User: A lysine projects from a helix of archaeal ribosome-associated translation inhibitor RaiA. How does this nanobody meet it?

Target: MTIELGGSITLVGFKERDPAELVVVKKLVGAYARKITDASSGFEGLTVSMKPVHKQGDSEKFEVHAKVLLAGKPQVSEVTDRNLFVALDSALKKLTASLA

Starting nanobody: QWQLVESGGGLVQAGGSLRLSCTASGFTFSKEVTAWYRQTAGNEREWVAFIEDSGSTDYAKSVKGRFTISRDNAKNTVYLQMNSLKPEDTAVYYCATYPIDGGDYGPRVYWGQGTPVTVSS

This is the structural model for those sequences.
């Protein structure tokens, strides 16, 4: 399931998060999108995807993919962590660090 | 160190009111999203309300119009005013705080220990 935030920002797989978690996700992704726009030219979009990953008997982990499209060229990152917000922040940090 | 302490729970008759408090030390609520959750035995925690760093709020459908979340920055405390209480509001109530900036992160969500609320019919 997809959530559009405006400014060509898309969240995939976050619809089932509770409203408090979701507002935090939106704020964090928005802050990183602003950093990307300020640090680059040709921003065309940012997509952040999340899926829960389970193994039998294991605690849930969150696999997060971030993809930015700059002047037609994609850059991607991926982080998996037991903490959703750690995975999210880390994936976005990797993405923004690659633009330096 | 980061701490959240809930208080204000107790036993109340249906139709009554309670005010829950969540006091933070080691950080400030004005830079966090803070939420109240509740949980009955054998069930997953249910989101109840949140207040954003901006002061904007939202509520679960089941409590809208009866519960009010607020924040007193001078006391570093978030409140949940619960009016027109019903037996189905009986639960352990937890406050949780969520960081909203991209600084160094430890645990992303911090929970209090919970404060029990019992609403008798």

Expert: All structures and binding effects here are inferred by computation, not observed. Numbering runs sequentially along each chain, without an antibody scheme.

That lysine, target Lys27, forms salt bridges with binder Glu52 and Asp53. Binder Val33, Phe50 and Tyr98 cover its helix, while framework Tyr37 and Trp47 meet target Asp18. Each mutant is compared with the best design so far, the reference.

User: Gly102, in the binder's CDR3, grazes target Leu28 and Tyr32. Your verdict on G102F: tighter, looser or the same?

Expert: Predicted about the same. The ring lies against target Leu28, Phe85 and Asp89, but the added contact brings no evident benefit.

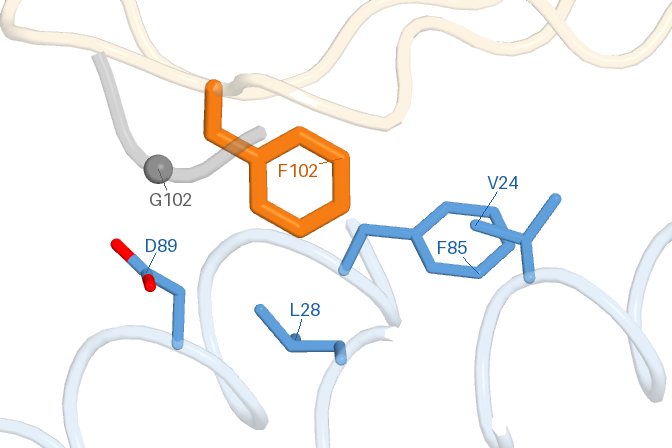
G102F near target Val24, Leu28, Phe85 and Asp89, with the old side chain gray, the new orange and the target blue. Each close-up shows one of several predicted models, with close polar atoms joined by dashes; the description keeps to bonds found in a majority of the models.

User: CDR3 Ile100 rests against target Lys27. What does I100L do to affinity?

Expert: Computed affinity holds steady. Leucine keeps that contact and adds target Val24, probably doing a similar hydrophobic job.

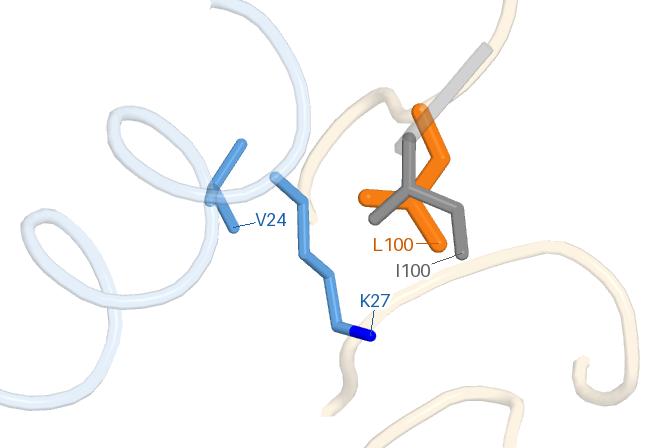
I100L beside target Val24 and Lys27.

User: CDR3 Asp104 has no lasting target contact. Does D104P strengthen or weaken the complex?

Expert: Neither, as modelled. Proline also stays clear, and the loop seems to tolerate its rigidity.

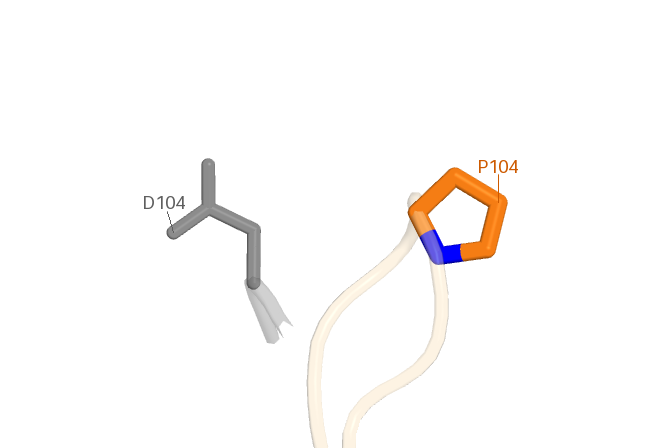
D104P, with no target residue nearby.

User: CDR2 Asp58 also lies off the interface. What's D58N+G102F+D104P likely to do to binding?

Expert: Likely nothing. Phe102 meets target Leu28 and Asp89, while the other swaps find no partner.

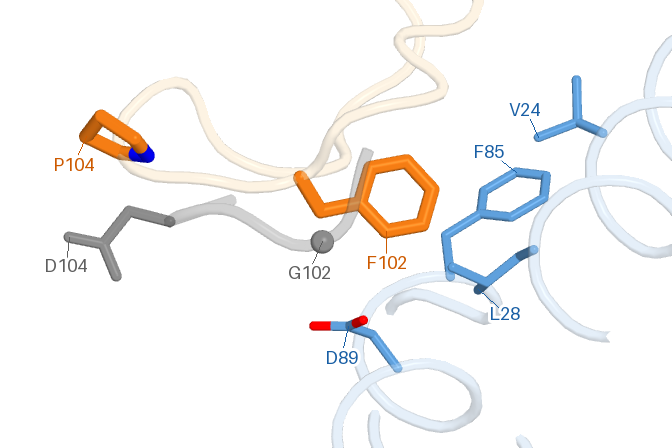
G102F+D104P near target Val24, Leu28, Phe85 and Asp89.

User: CDR3 Val109 leans on target Phe85. True or false: V109T binds less well than the reference.

Expert: False; it is predicted to bind about as well. Threonine only brushes target Asn83 and Phe85, suggesting valine's closer contact is dispensable.

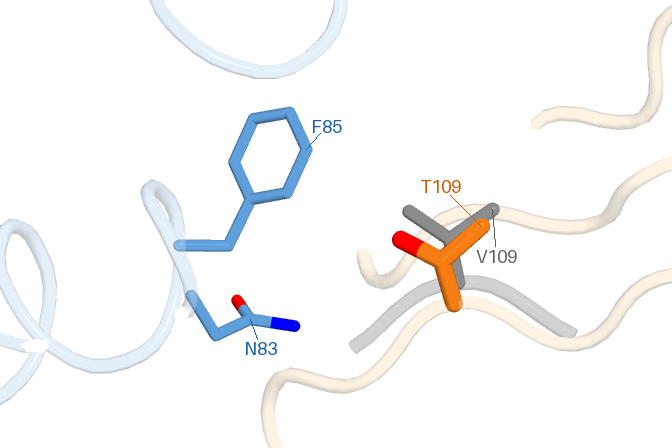
V109T beside target Asn83 and Phe85.

User: CDR3 Asp101 skims target Leu28. Report the expected outcome of D101A.

Expert: Likely comparable to the reference. Alanine gives up a touch that apparently contributes little.

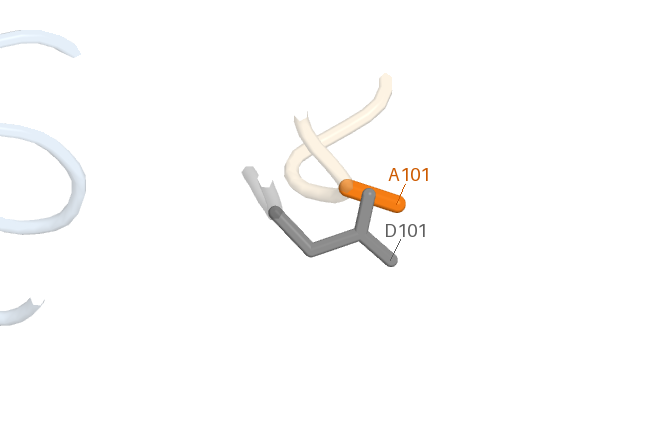
D101A, with no target residue in range.

User: Binder Val33 contacts target Val24 and Lys27, Asp53 pairs with that lysine, and Tyr98 meets target Glu21, Val24 and Phe85. Your verdict on V33W+D53Y+Y98R?

Expert: Much looser in the prediction, with no reliable placement of the binder. Crowding, a lost salt bridge and lost aromatic packing could each contribute.

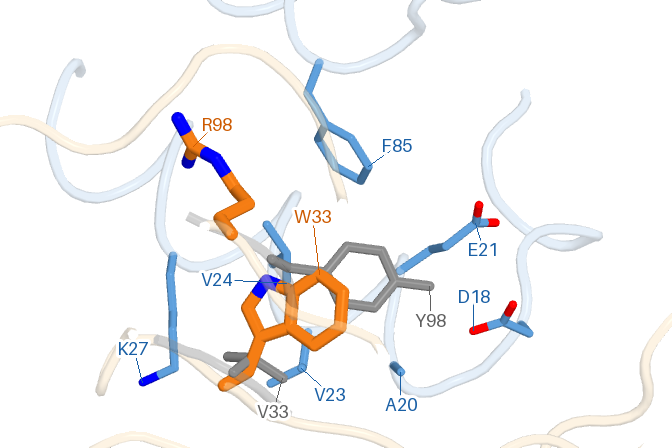
V33W+Y98R overlaid on the earlier pose, with target Val24, Lys27 and Phe85 among the neighbours.

User: CDR2 Phe50 covers target Pro19, Ala20 and Val23, and CDR3 Arg108 grazes target Asn83. What does F50N+I100L+R108E do to affinity?

Expert: It lowers predicted affinity. Asn50 retains only target Ala20, Leu100 keeps target Lys27, and Glu108 loses touch. Reduced hydrophobic cover is plausible, though the charge reversal may also matter.

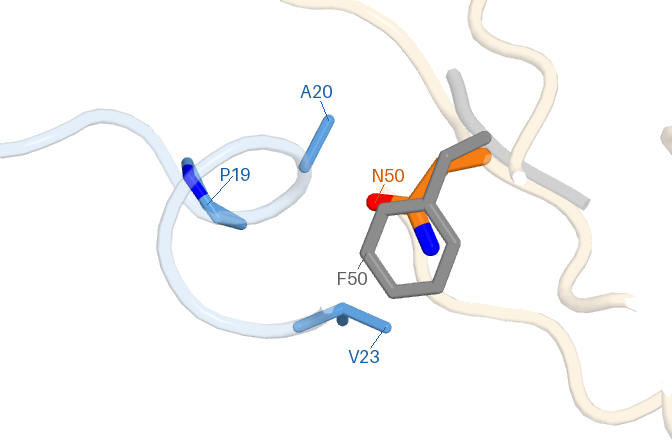
F50N beside target Pro19, Ala20 and Val23.

User: CDR3 Gly103 brushes target Asp89. Does G103S strengthen or weaken the complex?

Expert: Neither is expected. Serine makes no persistent contact, consistent with a peripheral position.

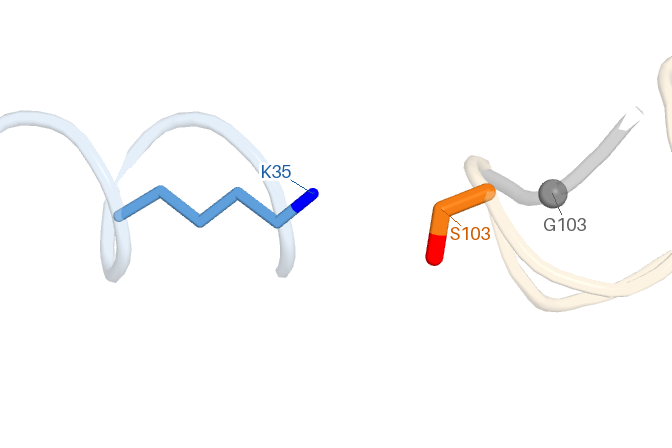
G103S near target Lys35.

User: CDR1 Ala35 lightly touches target Ala20, and binder Gly102 and Arg108 are similarly marginal. What's A35L+G102K+R108D likely to do to binding?

Expert: It is expected to diminish it. Leu35 presses on target Ala20, while the other two disengage. The binder shifts: its Trp47 gains target Ala20, Val33 loses target Val24, and Tyr37 loses its packing and hydrogen bond with target Asp18. Leucine may act as a wedge, but its effect isn't isolated.

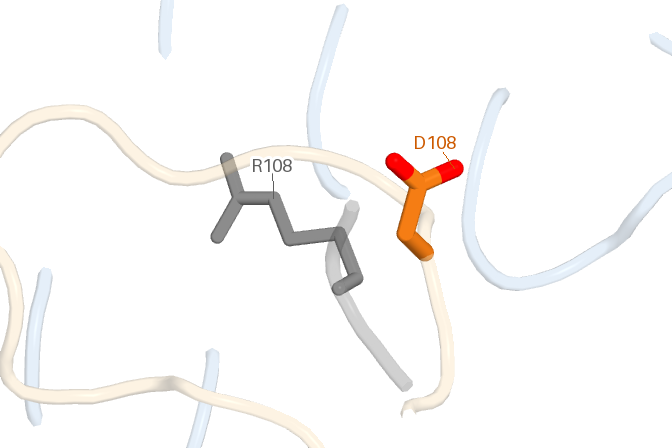
R108D, with no target residue nearby.

User: Return to binder Val33 and Phe50 on the helix, and Arg108 by target Asn83. True or false: V33I+F50S+R108Y binds less well than the reference.

Expert: True, as predicted. Ile33 adds target Val23 and Tyr108 reaches target Val86, but Ser50 merely skims target Ala20, and binder Glu52 loses its packing against the lysine. The additions may not repay the missing ring.

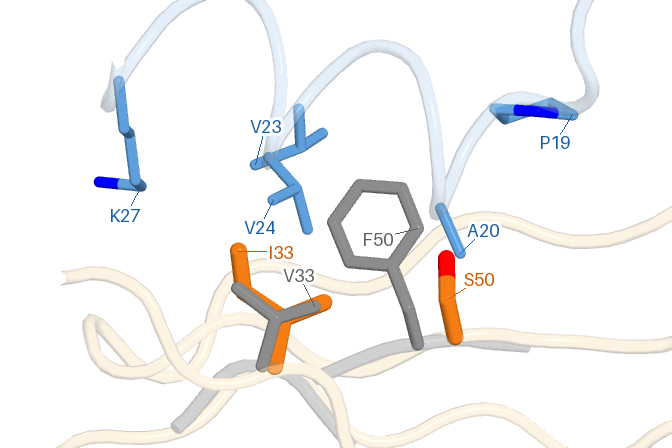
V33I+F50S beside target Pro19, Ala20, Val23, Val24 and Lys27.

User: Report the expected outcome of F50G alone, at the ring over target Pro19, Ala20 and Val23.

Expert: Likely greatly impaired relative to the reference, still the starting design. Glycine holds none of those contacts, which suggests that covering this nonpolar patch matters.

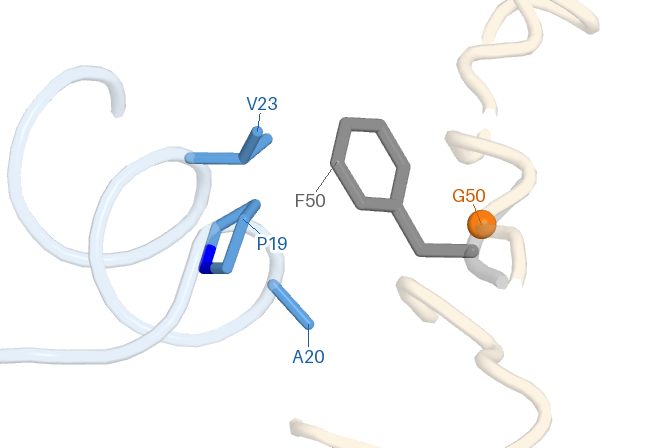
F50G beside target Pro19, Ala20 and Val23.

User: CDR1 Phe29 has no regular target partner, CDR3 Pro99 grazes target Val24, and Val109 meets target Phe85. Your verdict on F29M+P99V+V109T?

Expert: Predicted much tighter, so this mutant becomes the reference. Met29 and Val99 make no stable target contact, Thr109 brushes target Asn83 and Phe85, and binder Glu52 loses target Val23. These contacts don't explain the gain. V109T alone is neutral, so the other swaps or the combination may help the loops settle.

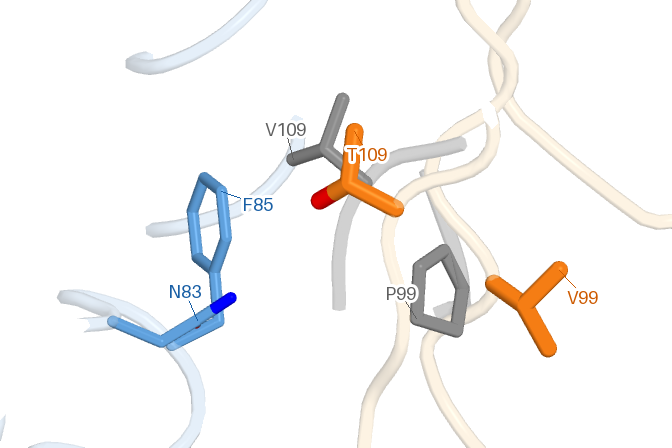
P99V+V109T with target Asn83 and Phe85.

User: Binder Ile100 now contacts target Val24, Lys27 and Leu28. What does I100L do to affinity here?

Expert: Nothing meaningful is predicted. Leucine keeps target Val24 and Leu28 but leaves Lys27, and binder Glu52 regains target Val23. Either isomer seems to fit.

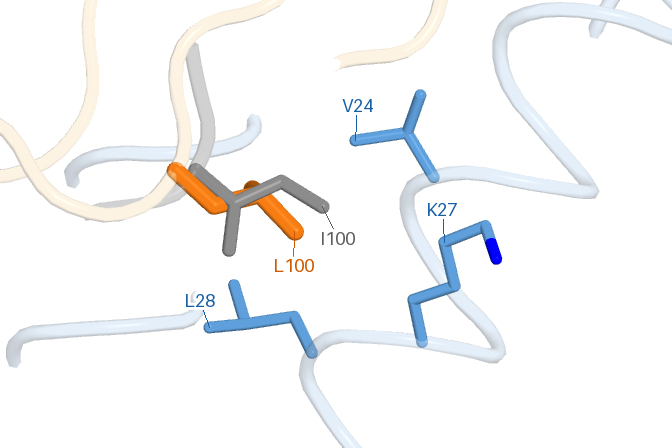
I100L beside target Val24, Lys27 and Leu28.

User: Binder Val33 and Ile100 share target Val24 and Lys27, while Thr109 skims target Asn83 and Phe85. Does V33Y+I100V+T109F strengthen or weaken the complex?

Expert: It sharply weakens the modelled complex, leaving no trustworthy pose. An aromatic at binder position 33 may crowd the helix, though neither mutant carrying one tests it alone.

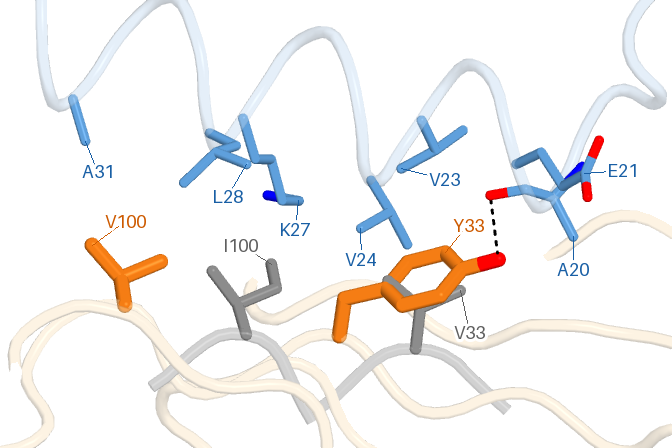
V33Y+I100V among target residues including Val23, Val24, Lys27 and Leu28.

User: Binder Ala35 and Phe50 adjoin target Ala20, and CDR3 Pro107 rests on target Phe85 and Asp89. What's A35M+F50E+P107N likely to do to binding?

Expert: Likely diminish it greatly, and no dependable arrangement is predicted. A charge facing the nonpolar patch, extra bulk beside it and the loss of proline are all possible causes.

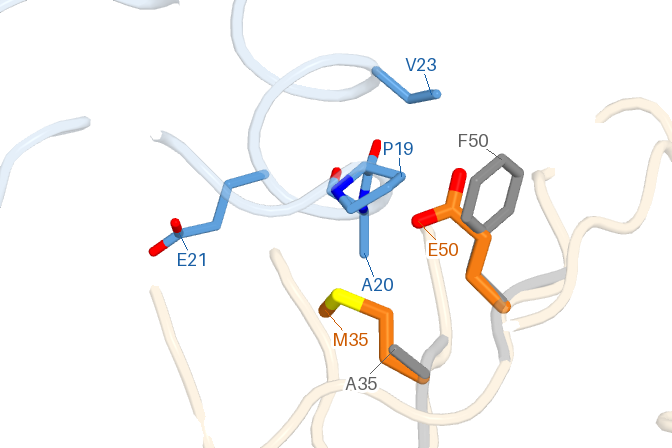
A35M+F50E overlaid on the earlier pose, with target Pro19, Ala20, Glu21 and Val23.

User: Binder Gly102 has no lasting contact in this reference. True or false: adding G102F makes it bind less well.

Expert: False; computed binding is about as good. Phe102 grazes target Lys93, which hydrogen-bonds to the backbone of binder Gly103, while binder Tyr98 loses target Glu21. These changes may cancel, and the swap isn't kept.

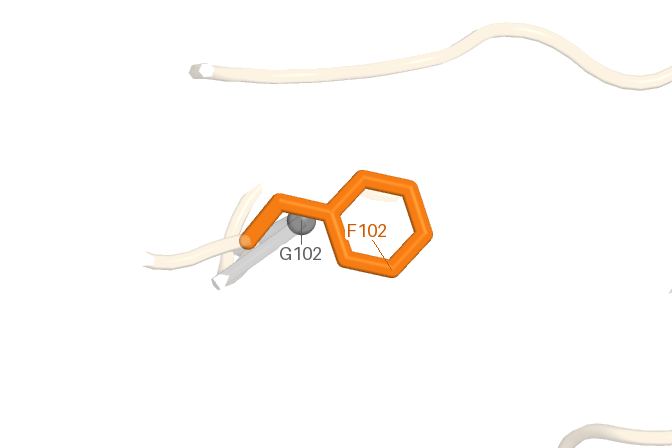
G102F, with no target residue close enough to draw.

User: Binder Asp101 now lacks a steady partner too. Report the expected outcome of D101N.

Expert: Likely improved, and it becomes the reference. Asn101 stays off the target, but binder Thr109 gains a hydrogen bond to target Asn83, and Ile100 leaves target Lys27. The amide may subtly rearrange CDR3. Charge removal alone is a doubtful explanation, since D101A is neutral in the starting design.

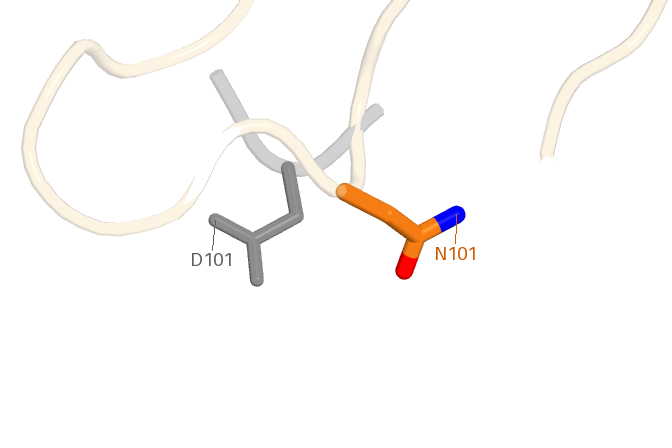
D101N, with no target residue in range.

User: Which design is best overall?

Expert: F29M+P99V+D101N+V109T, predicted to bind far better than the start: QWQLVESGGGLVQAGGSLRLSCTASGFTMSKEVTAWYRQTAGNEREWVAFIEDSGSTDYAKSVKGRFTISRDNAKNTVYLQMNSLKPEDTAVYYCATYVINGGDYGPRTYWGQGTPVTVSS

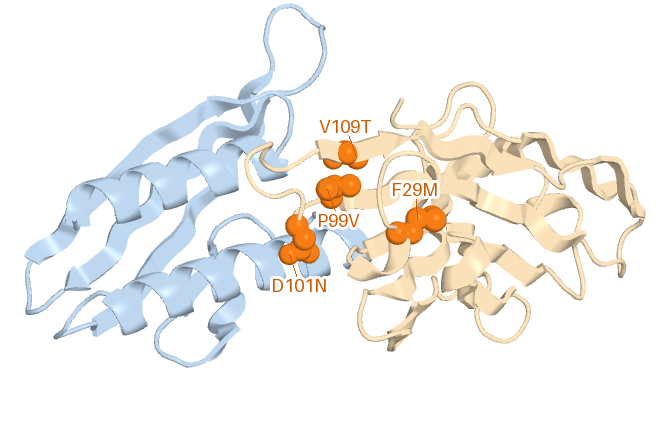
The final complex, target pale blue and binder pale orange, with the side chains of F29M+P99V+D101N+V109T as orange spheres.

User: What does this target want from a binder?

Expert: The predictions favor hydrophobic cover along the helix, with polar partners at its edges. The clearest case is binder Phe50 over target Pro19, Ala20 and Val23. Compact Val33, aromatic Tyr98 and isoleucine or leucine at binder position 100 surround target Val24. The binder's acidic Glu52 and Asp53 pair with target Lys27, its Tyr37 and Trp47 meet target Asp18, Pro107 rests on target Phe85, and Thr109 hydrogen-bonds to target Asn83. Most of these roles aren't tested individually.

The predictions also favor keeping binder Met29, Val99 and Thr109 together, plus Asn101, although only the threonine steadily touches the target. They argue against small or polar replacements for binder Phe50 and, less certainly, against large side chains at positions 33 and 35 or acids at 108. An added ring at position 102 brings no expected gain.